# A nanobody against a putative gamma-glutamylcyclotransferase

The surface covered by this nanobody combined aromatic side chains with acidic and basic ones, spread over helices, a strand and loops. It belonged to a putative gamma-glutamylcyclotransferase from Alteromonadaceae. All structures and binding effects here were computed, and none was tested by experiment.

Target sequence: MRFTGKQPFFCYGTLLLARYQRLLFAQRLPVTPATLYGWRMRLGYDGYRYISPAPHHRVTGGVIWLTPQQQQAADRWEDVPYYRRESLRVKARSRILNVQAYTRRFAKGRSCPPQLYSTHSAGRLTLRPFR

Starting nanobody: QVQLVESGGGLVQAGGSLTLSCVASGRTEFIPIIGWFRQAPGKEREFVAAIDLVNDFTNYADSVKGRFTISRDDAKNTVYLQMNSLKPEETAVYYCAASLRKYRSRDKDKYDYWGQGTQVTVSS

The two are predicted to dock like this:
């Protein structure tokens, strides 16, 4: 029997959406709601969200568990090292999890619009850009 | 695993319009990004436009903004490039390309699949 080394990834954008998951991972993945403190989500000039350090801010998102092959697909999609994959700690329910996340610590971008496009409460997460 | 076929090229006078089509076949449900590039004789292949097929976000080269529009028809597995107000210097072979990377890169090396190209000739 071969064990697969699934790892938890904190996601806040495309990787949480069913259409991207099917496209990248060939299946939908269960999403565990989670919050990353001390970081802020912004909209990159490339049209995609990113996160960077920001005291007193937080990012709401979700954790998915990826096989090694799915990790490779995620790294390719995120065009590593354009996004850096790094280890972070997130709060999921009452637990703290050590997770992988895709970040752009020094990227320039603009404020995300009001929370119309990035929510996981009640299972709704939308990629619709601001208007 | 994915094949891209361009069409719609031809001869047009300066100031005219053309619509290029890129028909995708094979495992098309796994392609998130489609872009257009062009190559004039003796020049490097250059970025024209790209679209993310999931969220419809688009990116255009500065030289074509306001004149070119990229769009798609999912039912036909087709991406279009509408080119208006064409200039003679836009004479080139136009290529459709697909990328598995979310970054809508202007870098041709980030595109994984390429069509054979369609010739566009803009006469004065």
């Amino acid at each position: 029997m071969r064990f697969t080394g699934k790892q938890p990834f904190f996601c806040y954008g495309t990787l949480l959406l069913a259409r991207y998951q099917r496209l990248l991972f060939a299946q939908r993945l269960p999403v565990t709601p989670a919050t990353l403190y001390g970081w802020r989500m912004r909209l990159g000039y490339d049209g995609y969200r990113y996160i960077s350090p920001a005291p007193h801010h937080r990012v709401t998102g979700g954790v998915i568990w990826l096989t090694p092959q799915q990790q490779q697909a995620a790294d390719r999609w995120e065009d590593v090292p354009y996004y850096r994959r790094e280890s972070l700690r997130v709060k999921a329910r009452s637990r703290i999890l050590n997770v992988q996340a895709y970040t752009r610590r020094f990227a320039k971008g603009r404020s995300c619009p009001p929370q119309l496009y990035s929510t996981h409460s009640a299972g709704r997460l939308t990629l619709r850009p601001f208007r | 695993q994915v094949q891209l076929v361009e069409s719609g090229g031809g001869l047009v006078q300066a100031g005219g319009s053309l619509t290029l089509s890129c028909v995708a076949s094979g495992r098309t449900e796994f392609i998130p990004i489609i872009g257009w590039f062009r190559q004039a004789p003796g020049k490097e292949r250059e970025f024209v436009a790209a679209i993310d097929l999931v969220n419809d976000f688009t990116n255009y080269a500065d030289s074509v903004k306001g004149r070119f529009t990229i769009s798609r028809d999912d039912a036909k597995n087709t991406v279009y490039l509408q080119m208006n107000s064409l200039k003679p210097e836009e004479t080139a072979v136009y290529y459709c390309a697909a990328s598995l990377r979310k970054y809508r890169s202007r870098d041709k090396d980030k595109y994984d699949y390429w069509g054979q190209g369609t010739q566009v000739t803009v006469s004065s």

Numbering ran sequentially along each chain, without an antibody scheme. At the start, the binder's CDR1 loop lay against target L23 and W77, and CDR2 met target R19, Y20 and D46 through Y48. CDR3 reached target D46, Y48, R76 through D79, Y82 and Y83.

## 1. Positions 54 and 104

V to E at position 54, with R to V at position 104, was predicted to be strongly unfavorable. Binder V54 had rested against target R19 and Y20, while binder R104 only grazed target D46. The variant could not be placed reliably. Burying a charge at position 54 may have been costly, although the two effects were not separated.

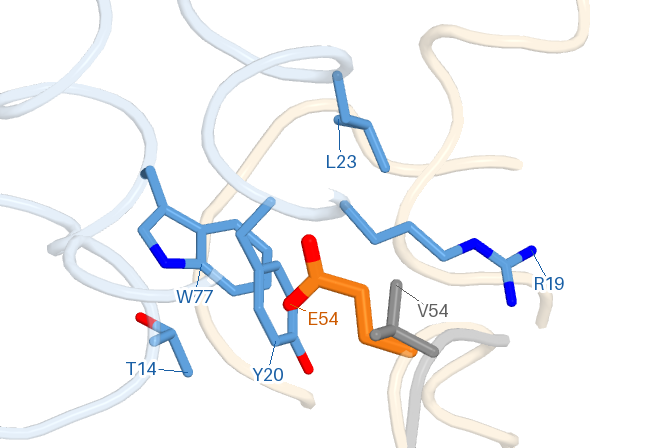
V to E at position 54, overlaid on the earlier pose near target R19, Y20 and W77, with the old side chain gray, the new one orange and target residues blue. Here and below, any dashes link polar atoms that lie close in one sampled model; only those that persist from model to model count as bonds in the text.

## 2. Positions 100 and 103

L to F at position 100, with Y to F at position 103, was worth a look because it left predicted binding about level. Binder F100 kept the leucine's contact with target R76. Position 103, now without its hydroxyl, traded target D46 and Y82 for Y48. Both sites seemed to tolerate a nonpolar ring, but the starting design was retained.

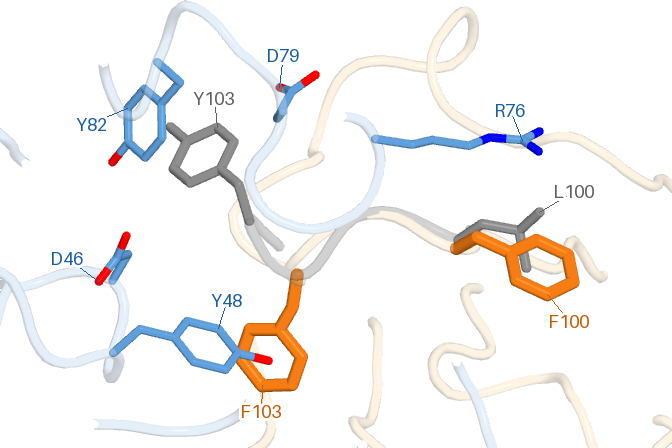
L to F at position 100 and Y to F at position 103, with target D46, Y48, R76 and Y82.

## 3. Positions 30 and 53

Relative to the best design so far, F to H at position 30 with L to G at position 53 was predicted to bind worse. Binder residue 30 moved from target L23 to R19, and G53 brushed target Y20. Binder E29 gained a salt bridge to target R22, but I33 left target W77 and D52 lost its hydrogen bond to target Y20. The new contacts apparently did not repay the losses.

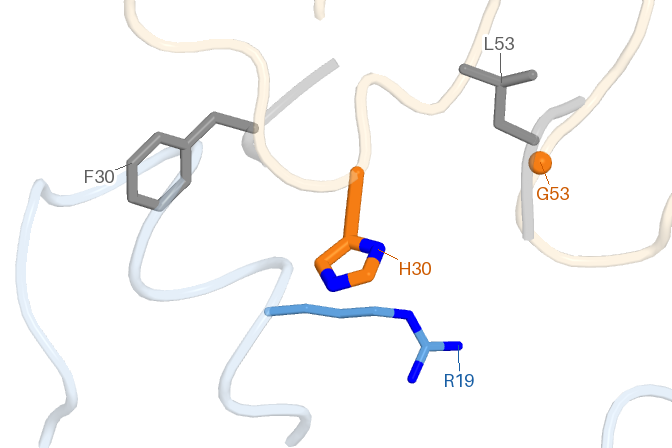
F to H at position 30 and L to G at position 53 near target R19, with the old binder overlaid on the new pose.

## 4. Positions 53 and 102

When L to F at position 53 and K to V at position 102 were applied, computed binding fell sharply. Binder L53 had hardly met the target. K102, however, had contacted target Y48, W77, E78 and Y83, with a salt bridge to E78 and hydrogen bonds to Y83 and the W77 backbone. Valine lacks lysine's reach and charge, which probably explained why no dependable pose emerged.

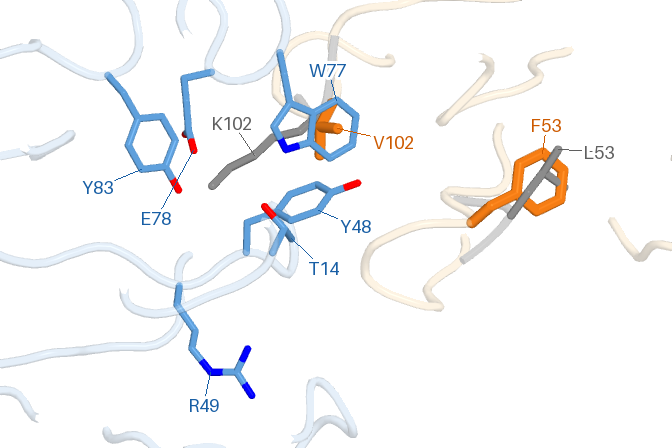
L to F at position 53 and K to V at position 102, overlaid on the earlier pose with target Y48, W77, E78 and Y83.

## 5. Positions 54 and 110

Once V to S at position 54 and K to A at position 110 were made, binding was expected to decrease greatly. The model found no convincing placement. Serine offered less nonpolar surface to target R19 and Y20, and alanine could not replace the lysine's salt bridge to target D79. Either loss could have been responsible.

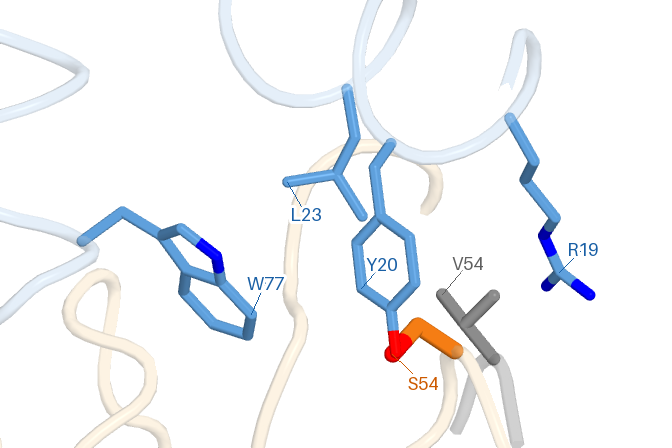
V to S at position 54, overlaid on the earlier pose with target R19, Y20, L23 and W77.

## 6. Positions 33 and 110

Predicted affinity following I to V at position 33 and K to P at position 110 turned out far lower. Binder I33 had touched target W77, and the variant's pose was uncertain. Proline seemed the harsher change, since it removed the charge facing target D79 and constrained the backbone.

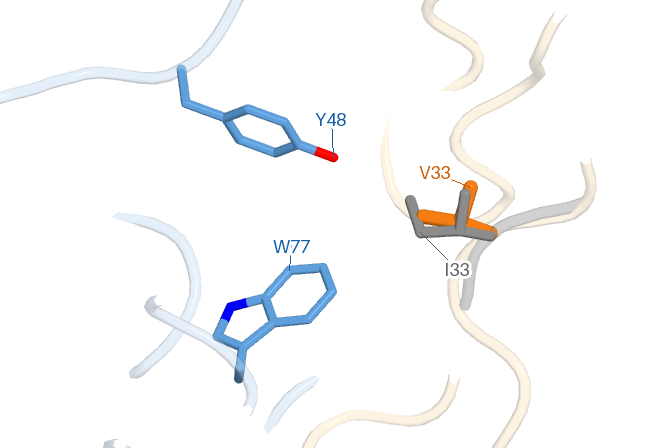
I to V at position 33, overlaid on the earlier pose with target Y48 and W77.

## 7. Positions 52 and 103

D to S at position 52, with Y to I at position 103, was predicted to be favorable, and both were carried forward. Binder D52 had hydrogen-bonded to target Y20 and Y48, whereas serine only skimmed Y48. Binder I103 left target D46, kept Y82 and added Y48 and D79.

The pose shifted, bringing binder V54 onto target Y48 and giving N55 a hydrogen bond to the target D46 backbone. Some contacts lapsed, including binder I33 with target W77. Nonpolar packing around target Y48 may have outweighed the losses.

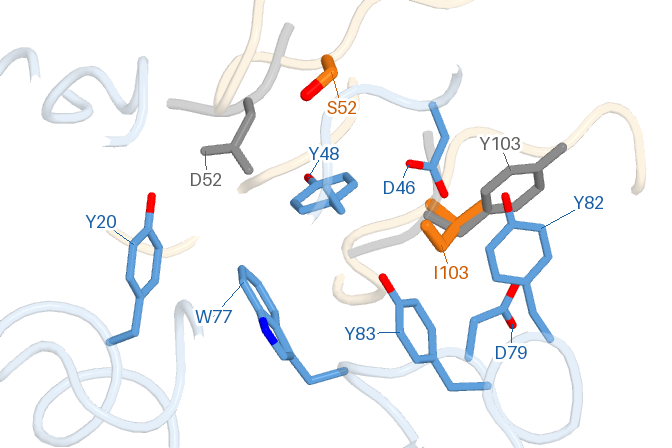
D to S at position 52 and Y to I at position 103, with target Y20, D46, Y48, D79 and Y82.

## 8. Positions 32 and 101

P to W at position 32, with R to Y at position 101, deserved attention because it severely impaired modeled binding. No trustworthy pose remained. Tryptophan may have been too bulky where proline had met target W77, and tyrosine could not reproduce the arginine's salt bridge to target D79.

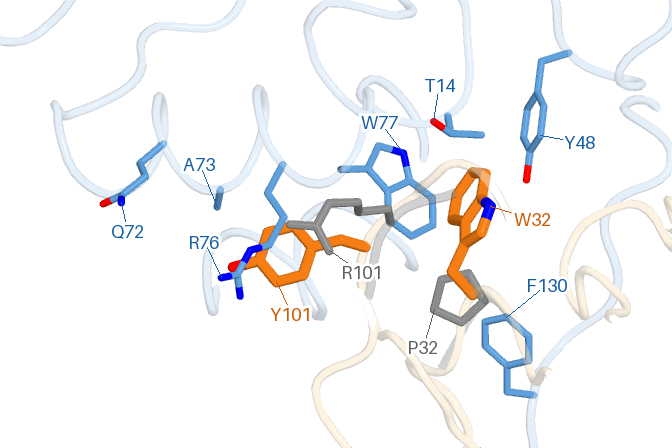
P to W at position 32 and R to Y at position 101, overlaid on the earlier pose with target R76, W77 and F130.

## 9. Positions 53 and 100

Against the best design so far, L to M at position 53 with L to V at position 100 was predicted to bind far worse. Neither residue at position 53 held a steady target contact, while V100 settled against target R76. The pose shifted, binder N55 lost its bond to target D46, and R101 stopped packing against target R76. This rearrangement may have mattered, but the contacts did not fully explain so large a drop.

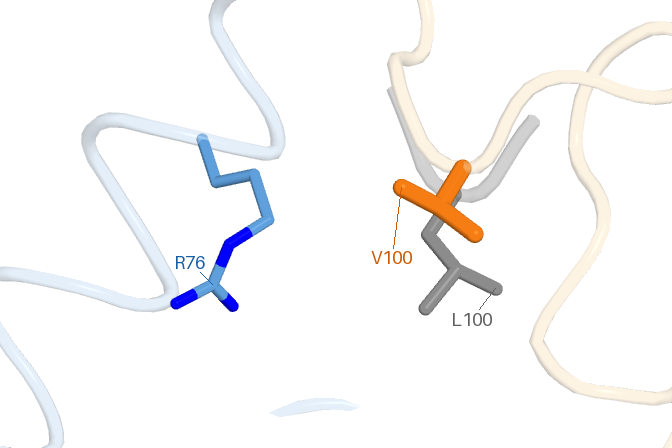
L to V at position 100, with target R76.

## 10. Positions 57 and 100

When F to H at position 57 and L to M at position 100 were applied, computed binding stayed roughly flat, and neither was kept. Histidine preserved the ring's contacts with target D46 and G47 but lost Y45. Methionine, like the leucine before it, only brushed the target, which suggested a peripheral role.

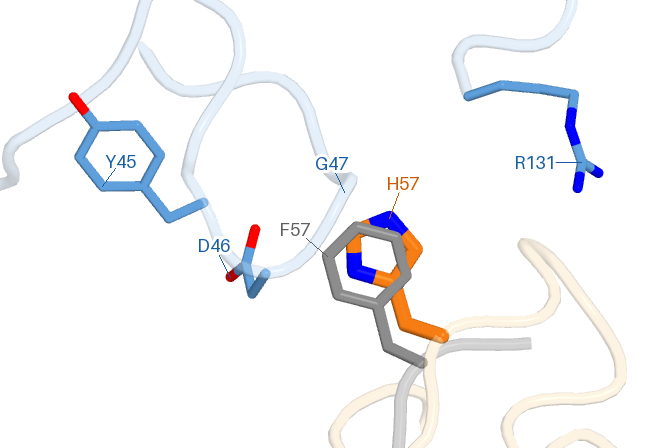
F to H at position 57, with target Y45, D46, G47 and R131.

## 11. Positions 32 and 104

Once P to A at position 32 and R to V at position 104 were made, binding was expected to increase, and this became the best design so far. Alanine still met target W77, while valine gave up a marginal contact with target D46. Binder V54 now also reached target W77, and N55 lay against target Y48. The smaller residues may have let CDR2 settle closer. This result also pointed to E54 as the likelier problem in step 1.

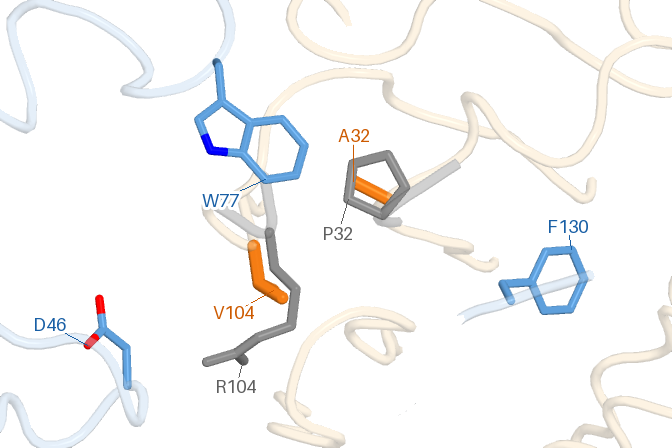
P to A at position 32 and R to V at position 104, with target D46, W77 and F130.

## 12. Positions 33 and 56

Predicted affinity following I to V at position 33 and D to G at position 56 turned out higher, and both were kept. Neither position touched the target steadily before or after, so contacts did not explain the gain. Glycine may have eased a turn in CDR2. The acceptance of V33 here cast further suspicion on P110 in step 6.

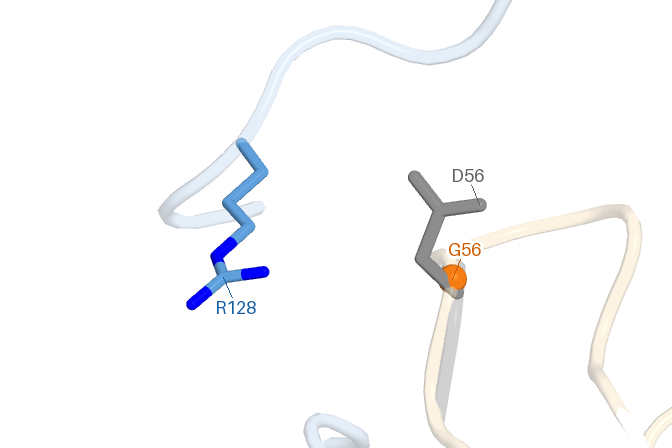
D to G at position 56, with target R128.

## 13. Positions 54 and 104

V to I at position 54, with V to R at position 104, was computed to be strongly unfavorable. Isoleucine kept contact with target Y20, Y48 and W77, and arginine added target D46 and Y82. However, the pose shifted and binder R101 lost its packing against target D79. Extra bulk at either site may have displaced the binder despite the added contacts.

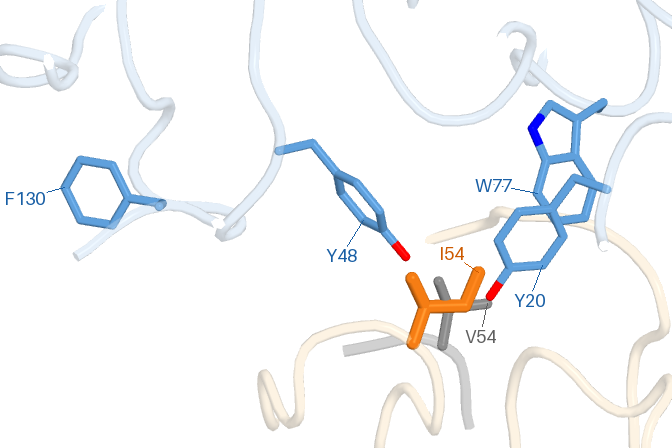
V to I at position 54, with target Y20, Y48, W77 and F130.

## 14. Positions 52 and 103

S to V at position 52, with I to K at position 103, was instructive because it greatly weakened predicted binding. Valine pressed against target Y48, while lysine kept target Y82 but lost Y48 and D79. In the shifted pose, binder V54 left target W77, and N55 exchanged target D46 and Y48 for a bond to the G47 backbone. Disturbed packing around the aromatic residues was a plausible cause.

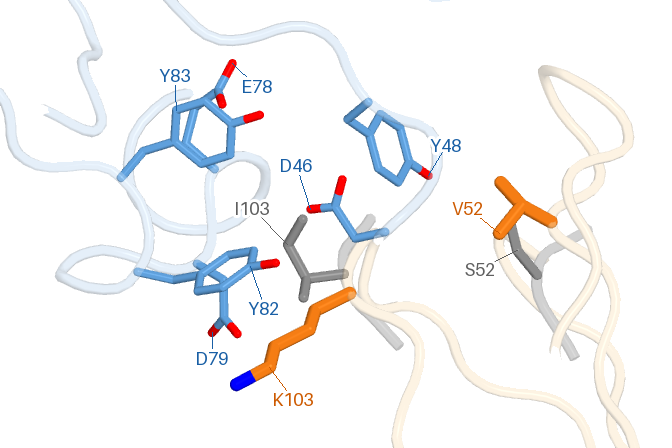
S to V at position 52 and I to K at position 103, with target D46, Y48, D79 and Y82.

## 15. Positions 101 and 110

Relative to the best design so far, R to P at position 101 with K to S at position 110 was predicted to bind far worse. Both original residues had formed salt bridges with target D79. Proline kept only a contact with target R76, and serine had no steady partner. Leaving that aspartate unpaired probably contributed.

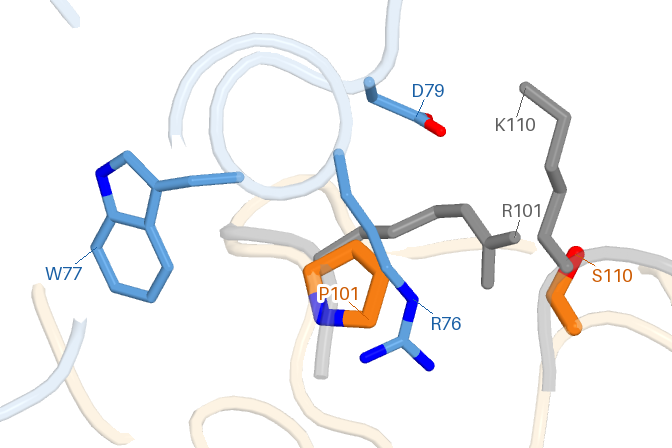
R to P at position 101 and K to S at position 110, with target R76, W77 and D79.

## 16. Positions 53 and 103

When L to H at position 53 and I to G at position 103 were applied, modeled binding dropped steeply. Position 53 still had no stable target contact. Binder I103 had fitted against target Y48, D79 and Y82, whereas glycine scarcely reached Y48 and likely left a gap.

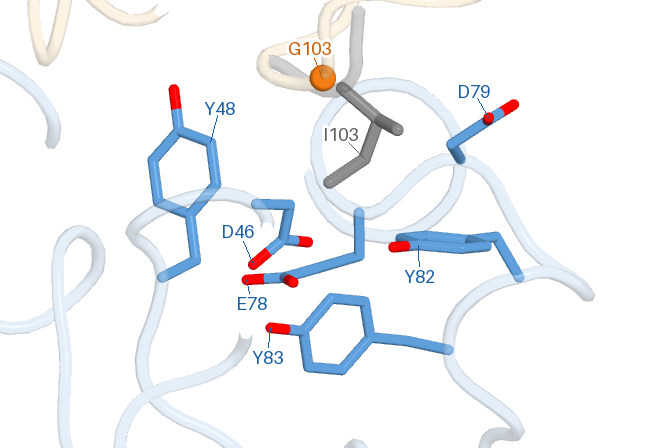
I to G at position 103, with target Y48, D79 and Y82.

## The resulting design and the target's preferences

The design from step 12 was the best overall, with a confidently modeled interface and far better predicted binding than the start. It carried A32, V33, S52, G56, I103 and V104.

Final nanobody: QVQLVESGGGLVQAGGSLTLSCVASGRTEFIAVIGWFRQAPGKEREFVAAISLVNGFTNYADSVKGRFTISRDDAKNTVYLQMNSLKPEETAVYYCAASLRKIVSRDKDKYDYWGQGTQVTVSS

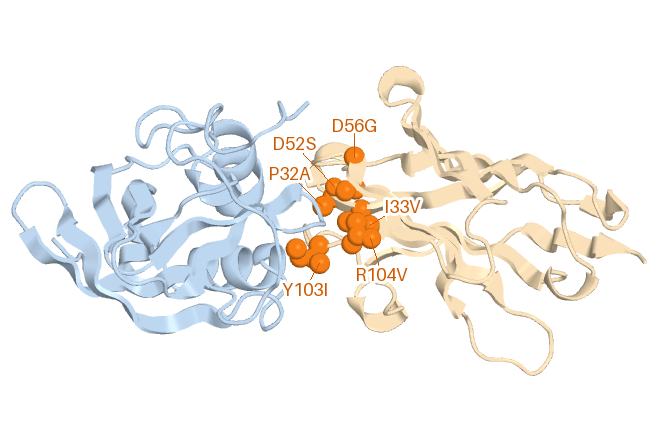
The final complex, with the target pale blue, the binder pale orange and side chains that differ from the start as orange spheres.

Because mutations came in pairs, preferences at single positions remained inferences. The predictions favored long, positive side chains in CDR3: K102 reaching target E78 among Y48, W77 and Y83, and R101 and K110 pairing with target D79. They also favored compact nonpolar residues against the aromatic surface, with V54 on target Y20, Y48 and W77, I103 on target Y48 and Y82, and A32 on target W77. Small S52, G56 and V104 accompanied the gains, and binder N55 supplied a hydrogen bond to the target D46 backbone.

The predictions disfavored removing the positive charges at 101, 102 or 110, replacing V54, putting lysine or glycine at 103, or placing tryptophan at 32. Position 57 tolerated histidine, and position 100 tolerated phenylalanine or methionine, though the pair with valine there fared badly. Every pair that replaced L53 was predicted to bind worse, which argued for keeping that leucine even though it had little contact with the target.